# Tuning a nanobody against a MerR family regulator

The target is a MerR family DNA-binding transcriptional regulator from Niallia taxi, possibly a single domain of it: MGLTISEVAEKTGISPHTLRSYEKEGLVPTVNRDHNGIRIYEDYYLEWLSFRVCLRSRNMPLSEMKKYVELTQ

The starting binder is a nanobody: QVQLVESGGGLVQAGGTLKLSCAASGSIFGIASMAWYRQAPGKQRELVASIIDIGIITYADSVKGRFTISKDNAENTLYLRMNSLKPEDTAVYYCKARQIRRGRRYSYWGQGTQVTVSS

Predicted starting complex, target first:
């Protein structure tokens, strides 16, 4: 049911490096991992990621994005 | 509030084509995914196809190769093009949207549009 980081990157055009950096920003939920520690991207996480990308497309500064996401969580 | 209005359903012969539309309106900021579900009489509602806005598309196995989901972001309209229709595709088709708002994830459903495929 979930996608690997490589599958997400292929489907979205978002590099694996960028995907990992989104986790560190604190703007999206923690990505789940399988029993081997491999990232598994599920719909819940990907919907949050879509919202984060939407905020960026509106040229919102990172500090403002963090406040907005916190309010929307 | 998000309002979803489906259209394009109807009666069609087996092998035929229909195109469903779902117009989203209201407070649409933060919609992160949209989907088509269907429910046949006496059955549970099932996923047909979905789009997560960053570009991830999923289809139910029963419709792969025959149905195409797409979204016009400028019009906030979700589409489902259904080719090679079969009697087993007969169902009410529902549009679903998921919105991220104020730290929460909300789901919205349309009223549905009937698709009937005759032999």
């Amino acid at each position: 049911m979930g996608l690997t980081i490589s599958e997400v990157a292929e489907k979205t055009g978002i590099s694996p490096h960028t995907l990992r950096s989104y986790e560190k920003e604190g703007l999206v939920p923690t990505v789940n991992r399988d029993h081997n520690g491999i990232r598994i991207y599920e719909d819940y996480y990907l919907e949050w990621l879509s919202f984060r990308v939407c905020l960026r497309s509106r040229n919102m500064p990172l500090s403002e994005m963090k406040k907005y996401v916190e309010l929307t969580q | 509030q998000v309002q979803l209005v489906e259209s394009g359903g109807g009666l069609v012969q087996a092998g035929g084509t229909l195109k469903l539309s779902c117009a989203a309106s209201g407070s649409i900021f933060g919609i992160a995914s949209m989907a088509w579900y269907r429910q046949a009489p006496g059955k549970q509602r099932e996923l047909v196809a979905s789009i997560i806005d960053i570009g991830i598309i999923t289809y139910a196995d029963s419709v792969k190769g025959r149905f195409t989901i797409s979204k016009d972001n400028a019009e906030n309209t979700l589409y489902l093009r259904m080719n090679s229709l079969k009697p087993e595709d007969t169902a009410v088709y529902y549009c679903k949207a998921r919105q991220i708002r104020r730290g929460r994830r909300y789901s919205y459903w349309g009223q549905g549009t009937q698709v009937t495929v005759s032999s």

The site is mostly helical. Target residues Trp48, Leu49, Phe51 and Leu55 offer nonpolar surface near the acidic Asp43 and Glu47, and all three of the nanobody's binding loops, CDR1 to CDR3, make contact. Residues are numbered sequentially along each chain, not by an antibody scheme.

All structures and changes in binding here come from computation, not measurement. Each variant is made from and compared with the reference, the best design so far.

## 1. Phe29Met and Arg104His

The Phe29Met/Arg104His variant is predicted to bind the target worse. In the reference, Phe29 of CDR1 rests against target Leu55 and Arg58, while Arg104 of CDR3 only grazes Thr72. The variant cannot be placed with confidence. Losing the broad aromatic ring is a plausible cause, but the two replacements cannot be separated. Neither is kept.

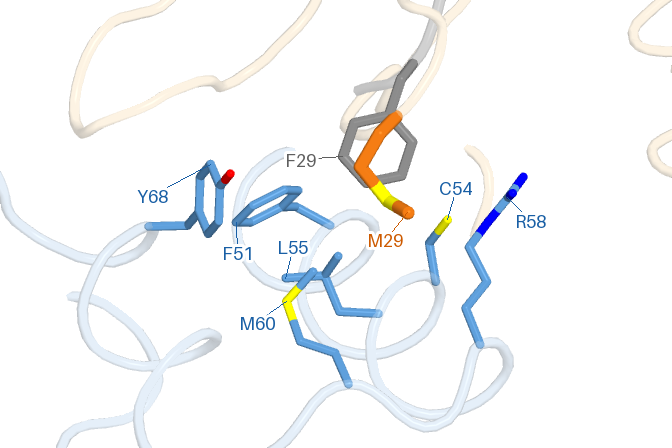
Phe29Met near target Leu55 and Arg58, with the old side chain gray, the new one orange and target residues blue. These views use one predicted model apiece and draw its polar contacts as dashes; only those that persist from model to model count as bonds in the text.

## 2. Arg101Ala and Arg105Phe

There is reason to expect that Arg101Ala with Arg105Phe strengthens binding. In CDR3, Arg101 has no stable contact, and alanine just brushes target Tyr68. Arg105 touches target Tyr44 and forms a salt bridge with Glu47; phenylalanine gives up the bridge but lies against Tyr44, Glu47 and Trp48. A ring probably suits this aromatic patch, though either replacement may contribute. Both enter the reference.

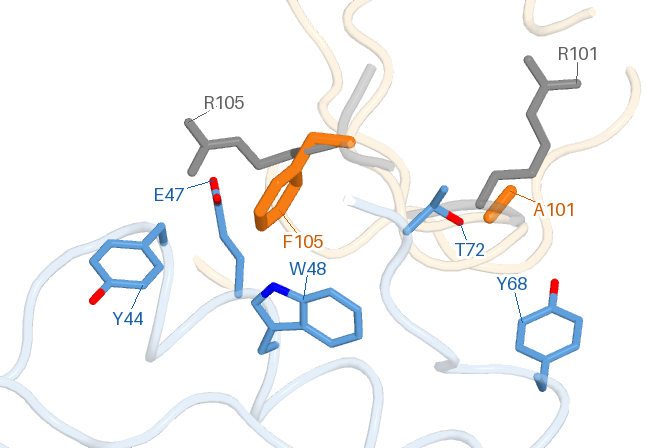
Arg105Phe and Arg101Ala with target Tyr44, Glu47, Trp48 and Tyr68.

## 3. Phe29Thr and Ile56Tyr

In short, the prediction for Phe29Thr with Ile56Tyr is far worse. Phe29 now covers target Phe51, Leu55, Arg58 and Tyr68, and Ile56 of CDR2 meets Leu3, Lys11 and Thr12. No reliable binding geometry emerges for the variant. Threonine may be too small for the first patch, or tyrosine too bulky for the second. Both are discarded.

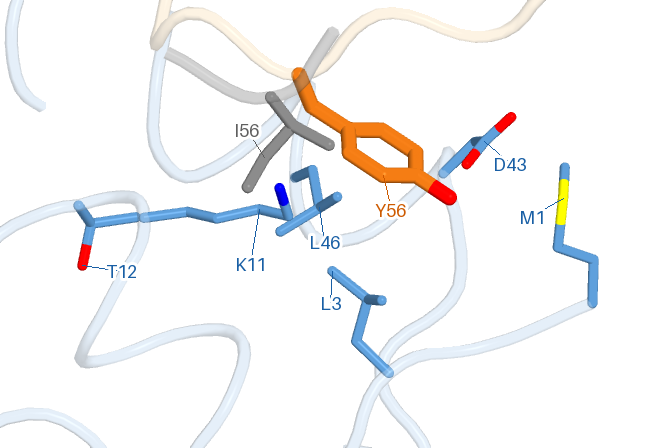
Ile56Tyr beside target Leu3, Lys11 and Thr12.

## 4. Ile54Val and Gly103Tyr

The Ile54Val/Gly103Tyr variant binds better in the model. In CDR2, valine loses target Leu46 but retains Thr12, Leu49 and Ser50, including a backbone hydrogen bond to Ser50. In CDR3, glycine's glancing contacts give way to tyrosine lying against target Tyr68 and Leu71, with a backbone hydrogen bond to Tyr68.

Binder Asp53 and Arg102 gain backbone hydrogen bonds to Ser50 and Tyr68, respectively, while Phe29 loses Tyr68 and Ile56 loses Thr12. Both loops may seat better, and both replacements are carried forward.

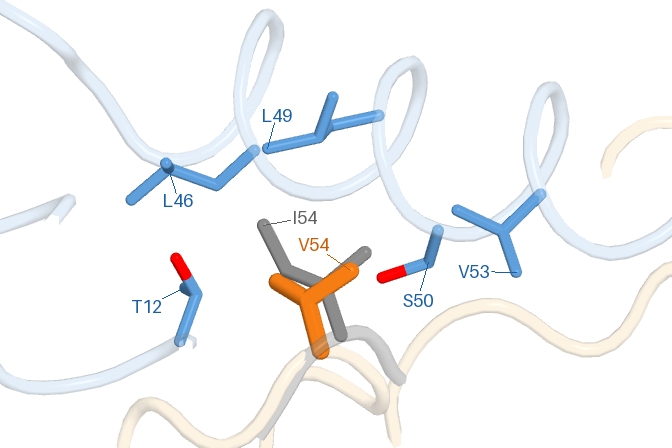
Ile54Val among target Thr12, Leu46, Leu49 and Ser50.

## 5. Ile52Met

Ile52Met is expected to make binding much weaker. Ile52 of CDR2 fits against target Asp43, Leu46 and Glu47, and with methionine the complex becomes uncertain. Both side chains are nonpolar, so the compact, branched shape of isoleucine probably matters. Ile52 stays.

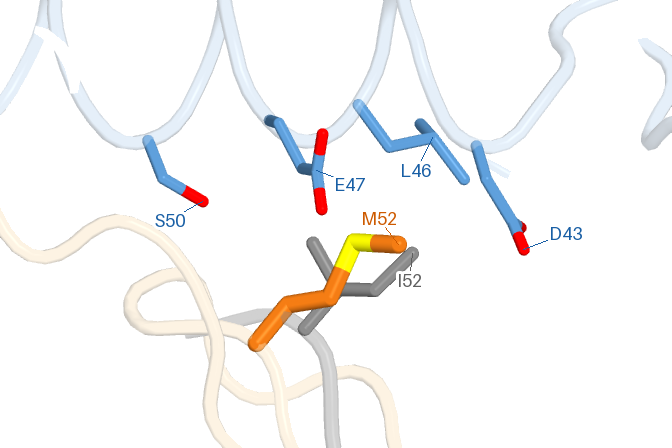
Ile52Met beside target Asp43, Leu46 and Glu47.

## 6. Arg102Pro

In a word, the prediction for Arg102Pro is worse. Proline touches target Tyr68, but the backbone hydrogen bonds from binder positions 102 and 103 to that residue disappear, as does Tyr103's packing against it. Proline lacks an amide hydrogen and restricts the backbone, which may distort this stretch of CDR3. The reference stands.

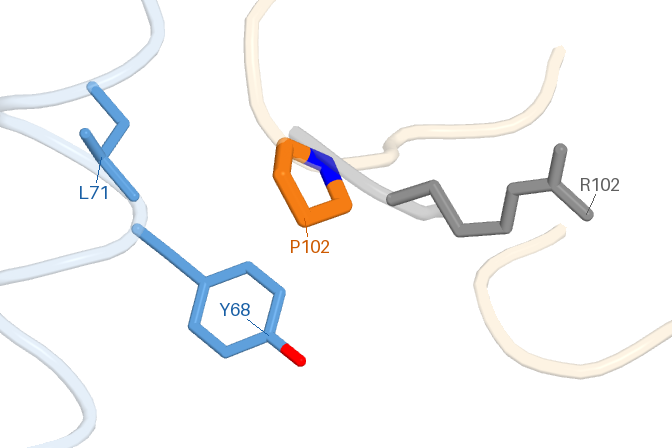
Arg102Pro near target Tyr68 and Leu71.

## 7. Ala32Val

The Ala32Val variant is predicted to bind better. Alanine in CDR1 reaches only target Glu47, whereas valine also reaches Ser50 and Phe51. Its two extra methyl groups appear to fill spare room against the helix. Val32 joins the reference.

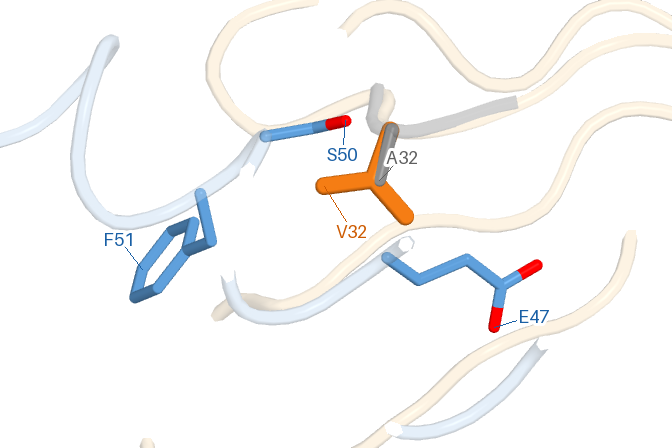
Ala32Val with target Glu47, Ser50 and Phe51.

## 8. Ile100Phe

There is reason to expect that Ile100Phe weakens binding greatly. Ile100 of CDR3 nestles among target Trp48, Phe51 and Tyr68. Phenylalanine retains the last two and adds Thr72, but loses Trp48, and binder Arg102 loses its hydrogen bond to Tyr68. The ring seems too large for this aromatic cluster and may displace the loop. Ile100 remains.

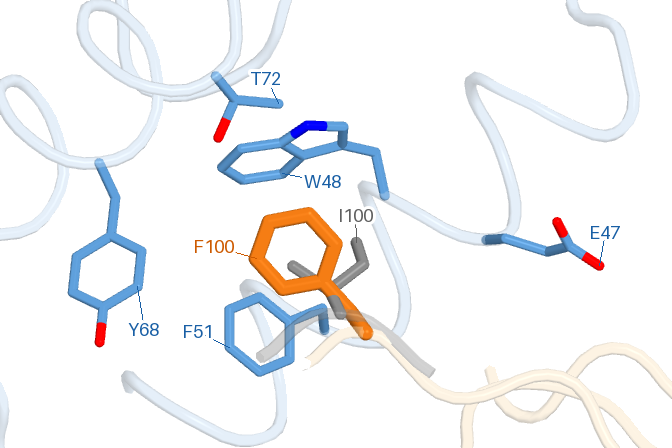
Ile100Phe among target Trp48, Phe51, Tyr68 and Thr72.

## 9. Val54Leu and Arg98Tyr

Summed up, the modelled result of Val54Leu with Arg98Tyr is far worse. Val54 sits against target Thr12, Leu49 and Ser50, and Arg98 of CDR3 forms a salt bridge with Glu47. The variant has no dependable placement. Tyrosine cannot supply the positive charge, and leucine branches differently from valine, so either could be responsible. Neither is adopted.

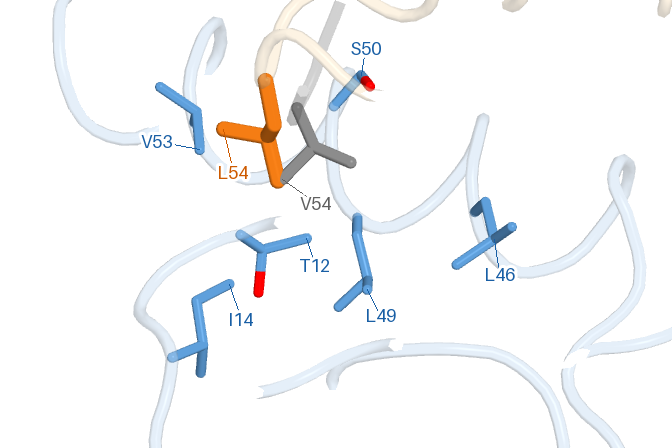
Val54Leu, laid onto the reference pose, near target Thr12, Leu49 and Ser50.

## 10. Ser33Asn

The Ser33Asn variant is predicted to bind about as well. Both side chains at this CDR1 position touch target Glu47 and hydrogen-bond to it, so either small polar donor seems adequate. The reference keeps serine.

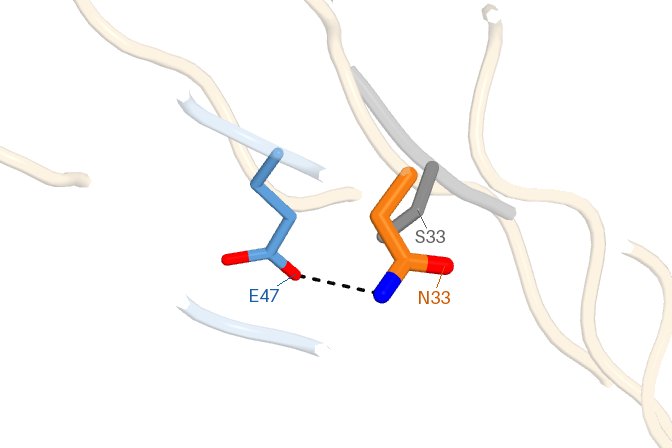
Ser33Asn beside target Glu47.

## 11. Arg98Ala

Arg98Ala is expected to make binding far weaker. Alanine can reproduce neither arginine's salt bridge with target Glu47 nor its reach, and the model no longer settles on a trustworthy complex. This single replacement supports Arg98 as an anchor, and suggests that its loss could account for variant 9. Arginine stays.

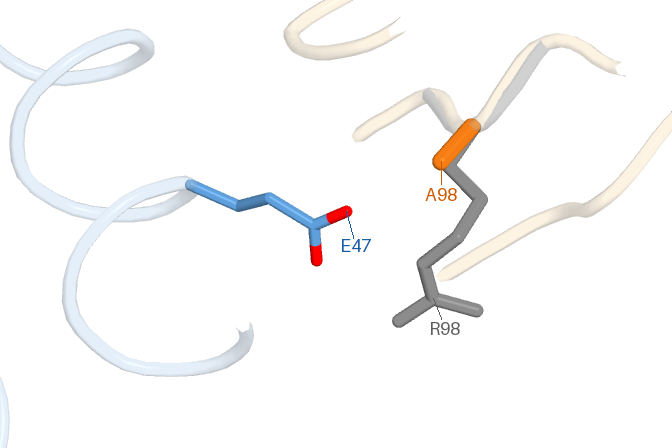
Arg98Ala, laid onto the reference pose, with target Glu47.

## 12. Phe105Lys

In a word, the forecast for Phe105Lys is worse. Lysine still touches target Tyr44 and Trp48, and it exchanges phenylalanine's packing against Glu47 for a salt bridge. With binder Arg98 already pairing with that carboxylate, a second charge is apparently worth less than a flat ring. Lysine is not kept.

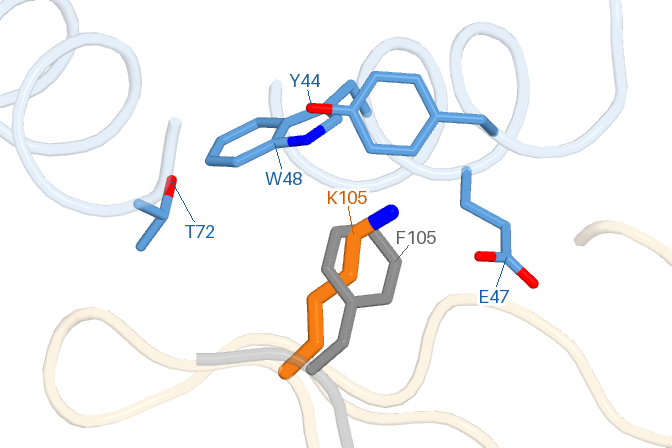
Phe105Lys with target Tyr44, Glu47 and Trp48.

## 13. Tyr103Met and Phe105Val

The Tyr103Met/Phe105Val variant binds worse in the model. Methionine touches only target Thr72, abandoning Tyr68 and Leu71, and valine makes no lasting contact where phenylalanine meets Tyr44, Glu47 and Trp48. Binder Asp53 also loses its hydrogen bond to Ser50. Removing either CDR3 ring could contribute, and the reference retains both.

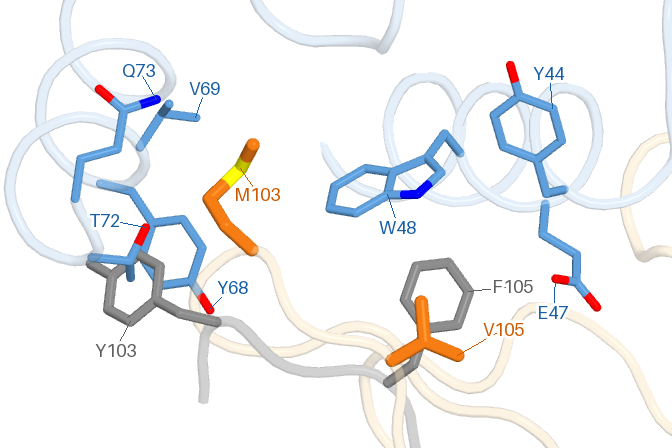
Tyr103Met and Phe105Val near target Tyr44, Trp48, Tyr68 and Thr72.

## 14. Arg102Asn

There is reason to expect that Arg102Asn strengthens binding. Asparagine preserves the backbone hydrogen bond to target Tyr68, which proline loses, but adds nothing new, so the contacts do not explain the gain. Asn102 is carried forward.

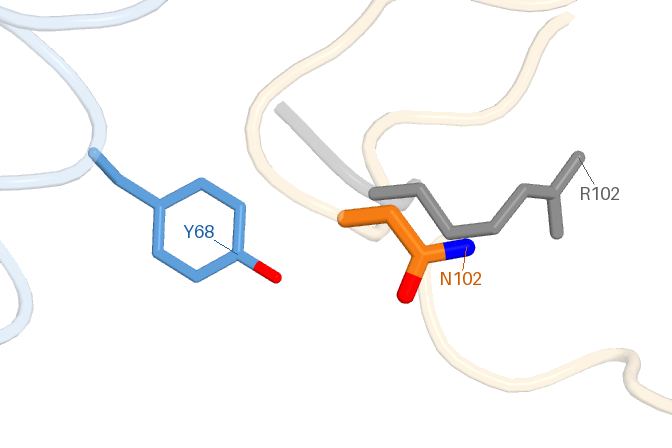
Arg102Asn beside target Tyr68.

## 15. Phe29Ser and Ile100Val

In a word, Phe29Ser with Ile100Val is predicted to be worse. Phe29 lies against target Cys54, Leu55 and Arg58, whereas serine only skims Arg56. Val100 keeps isoleucine's partners, target Trp48, Phe51 and Tyr68. The lost ring is the likelier cause, although valine may also fill its space less well. Both replacements are dropped.

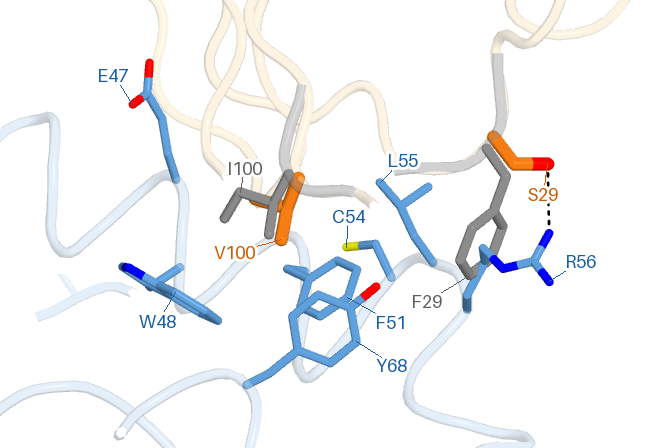
Ile100Val and Phe29Ser with target Trp48, Phe51, Leu55, Arg56 and Tyr68.

## 16. Phe105Trp

The Phe105Trp variant is predicted to bind better. Tryptophan retains target Tyr44, Glu47 and Trp48 and extends to Thr72, to which binder Tyr103 gains a backbone hydrogen bond. The larger ring system probably spans this patch more fully. Trp105 enters the reference.

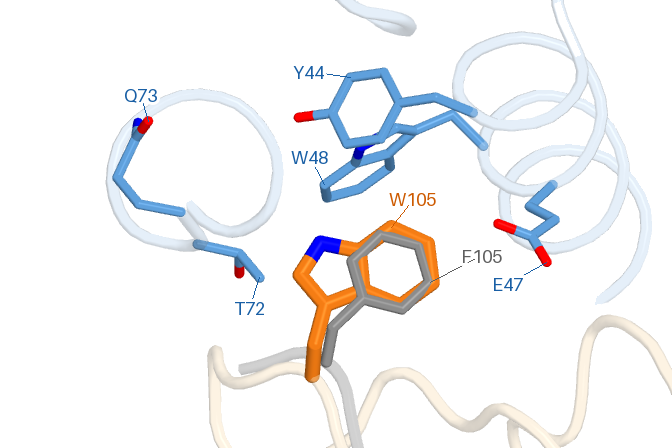
Phe105Trp with target Tyr44, Glu47, Trp48 and Thr72.

## 17. Tyr103Ala

Tyr103Ala is expected to make binding much weaker. In the current reference, tyrosine lies along target Glu64, Lys67, Tyr68 and Leu71, with a hydrogen bond to Glu64 and a backbone one to Thr72. Alanine manages only contact with Leu71 and a backbone hydrogen bond to Tyr68, and binder Ile100 loses Tyr68. The tyrosine side chain thus appears both to grip the helix and to brace CDR3. It stays.

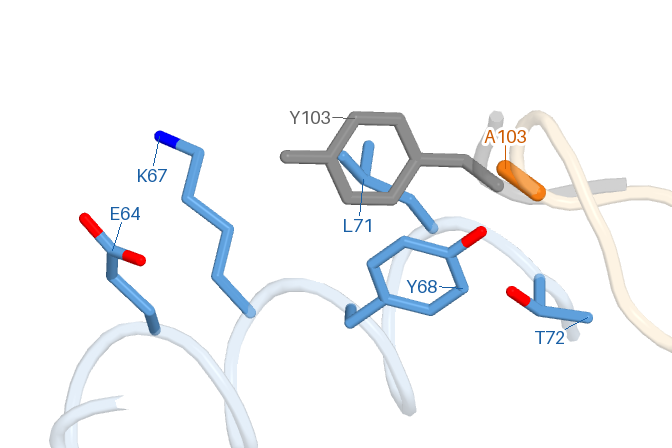
Tyr103Ala along target Glu64, Lys67, Tyr68, Leu71 and Thr72.

## What the target asks of a binder

The best design is variant 16, which combines Ala32Val, Ile54Val, Arg101Ala, Arg102Asn, Gly103Tyr and Arg105Trp. It is predicted, with a confidently modelled interface, to bind far better than the starting nanobody.

Final sequence: QVQLVESGGGLVQAGGTLKLSCAASGSIFGIVSMAWYRQAPGKQRELVASIIDVGIITYADSVKGRFTISKDNAENTLYLRMNSLKPEDTAVYYCKARQIANYRWYSYWGQGTQVTVSS

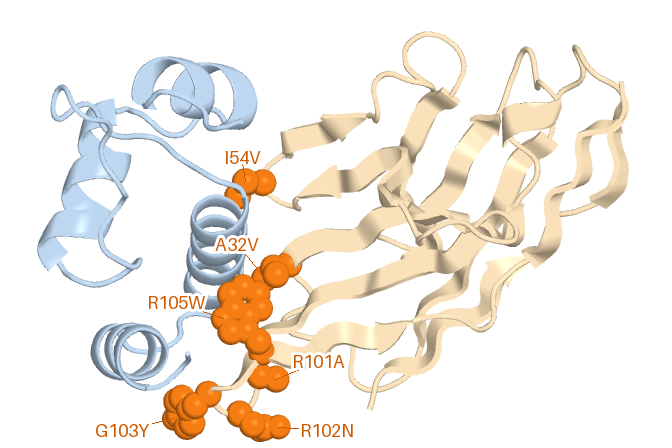
The final complex, with the target pale blue, the binder pale orange and side chains that differ from the start as orange spheres.

The predictions favor polar partners for target Glu47: a salt bridge from binder Arg98 and a hydrogen bond from serine or asparagine at 33. Around these, they favor compact, branched side chains, with Val32 against target Ser50 and Phe51, Ile52 against Leu46, and Ile100 among Trp48, Phe51 and Tyr68. Val54 and Ile56 fit the same pattern, though neither is tested alone.

Farther out, the predictions favor rings: binder Trp105 over target Tyr44 and Trp48, Tyr103 along Glu64 to Leu71, and probably Phe29 against Leu55 and Arg58, although it too changes only in pairs. Position 102 does best with asparagine, its backbone hydrogen-bonded to target Tyr68.

The changes to avoid, on these predictions, are removing Arg98, trimming those rings, trading the ring at 105 for a charge, and placing methionine at 52, phenylalanine at 100 or proline at 102.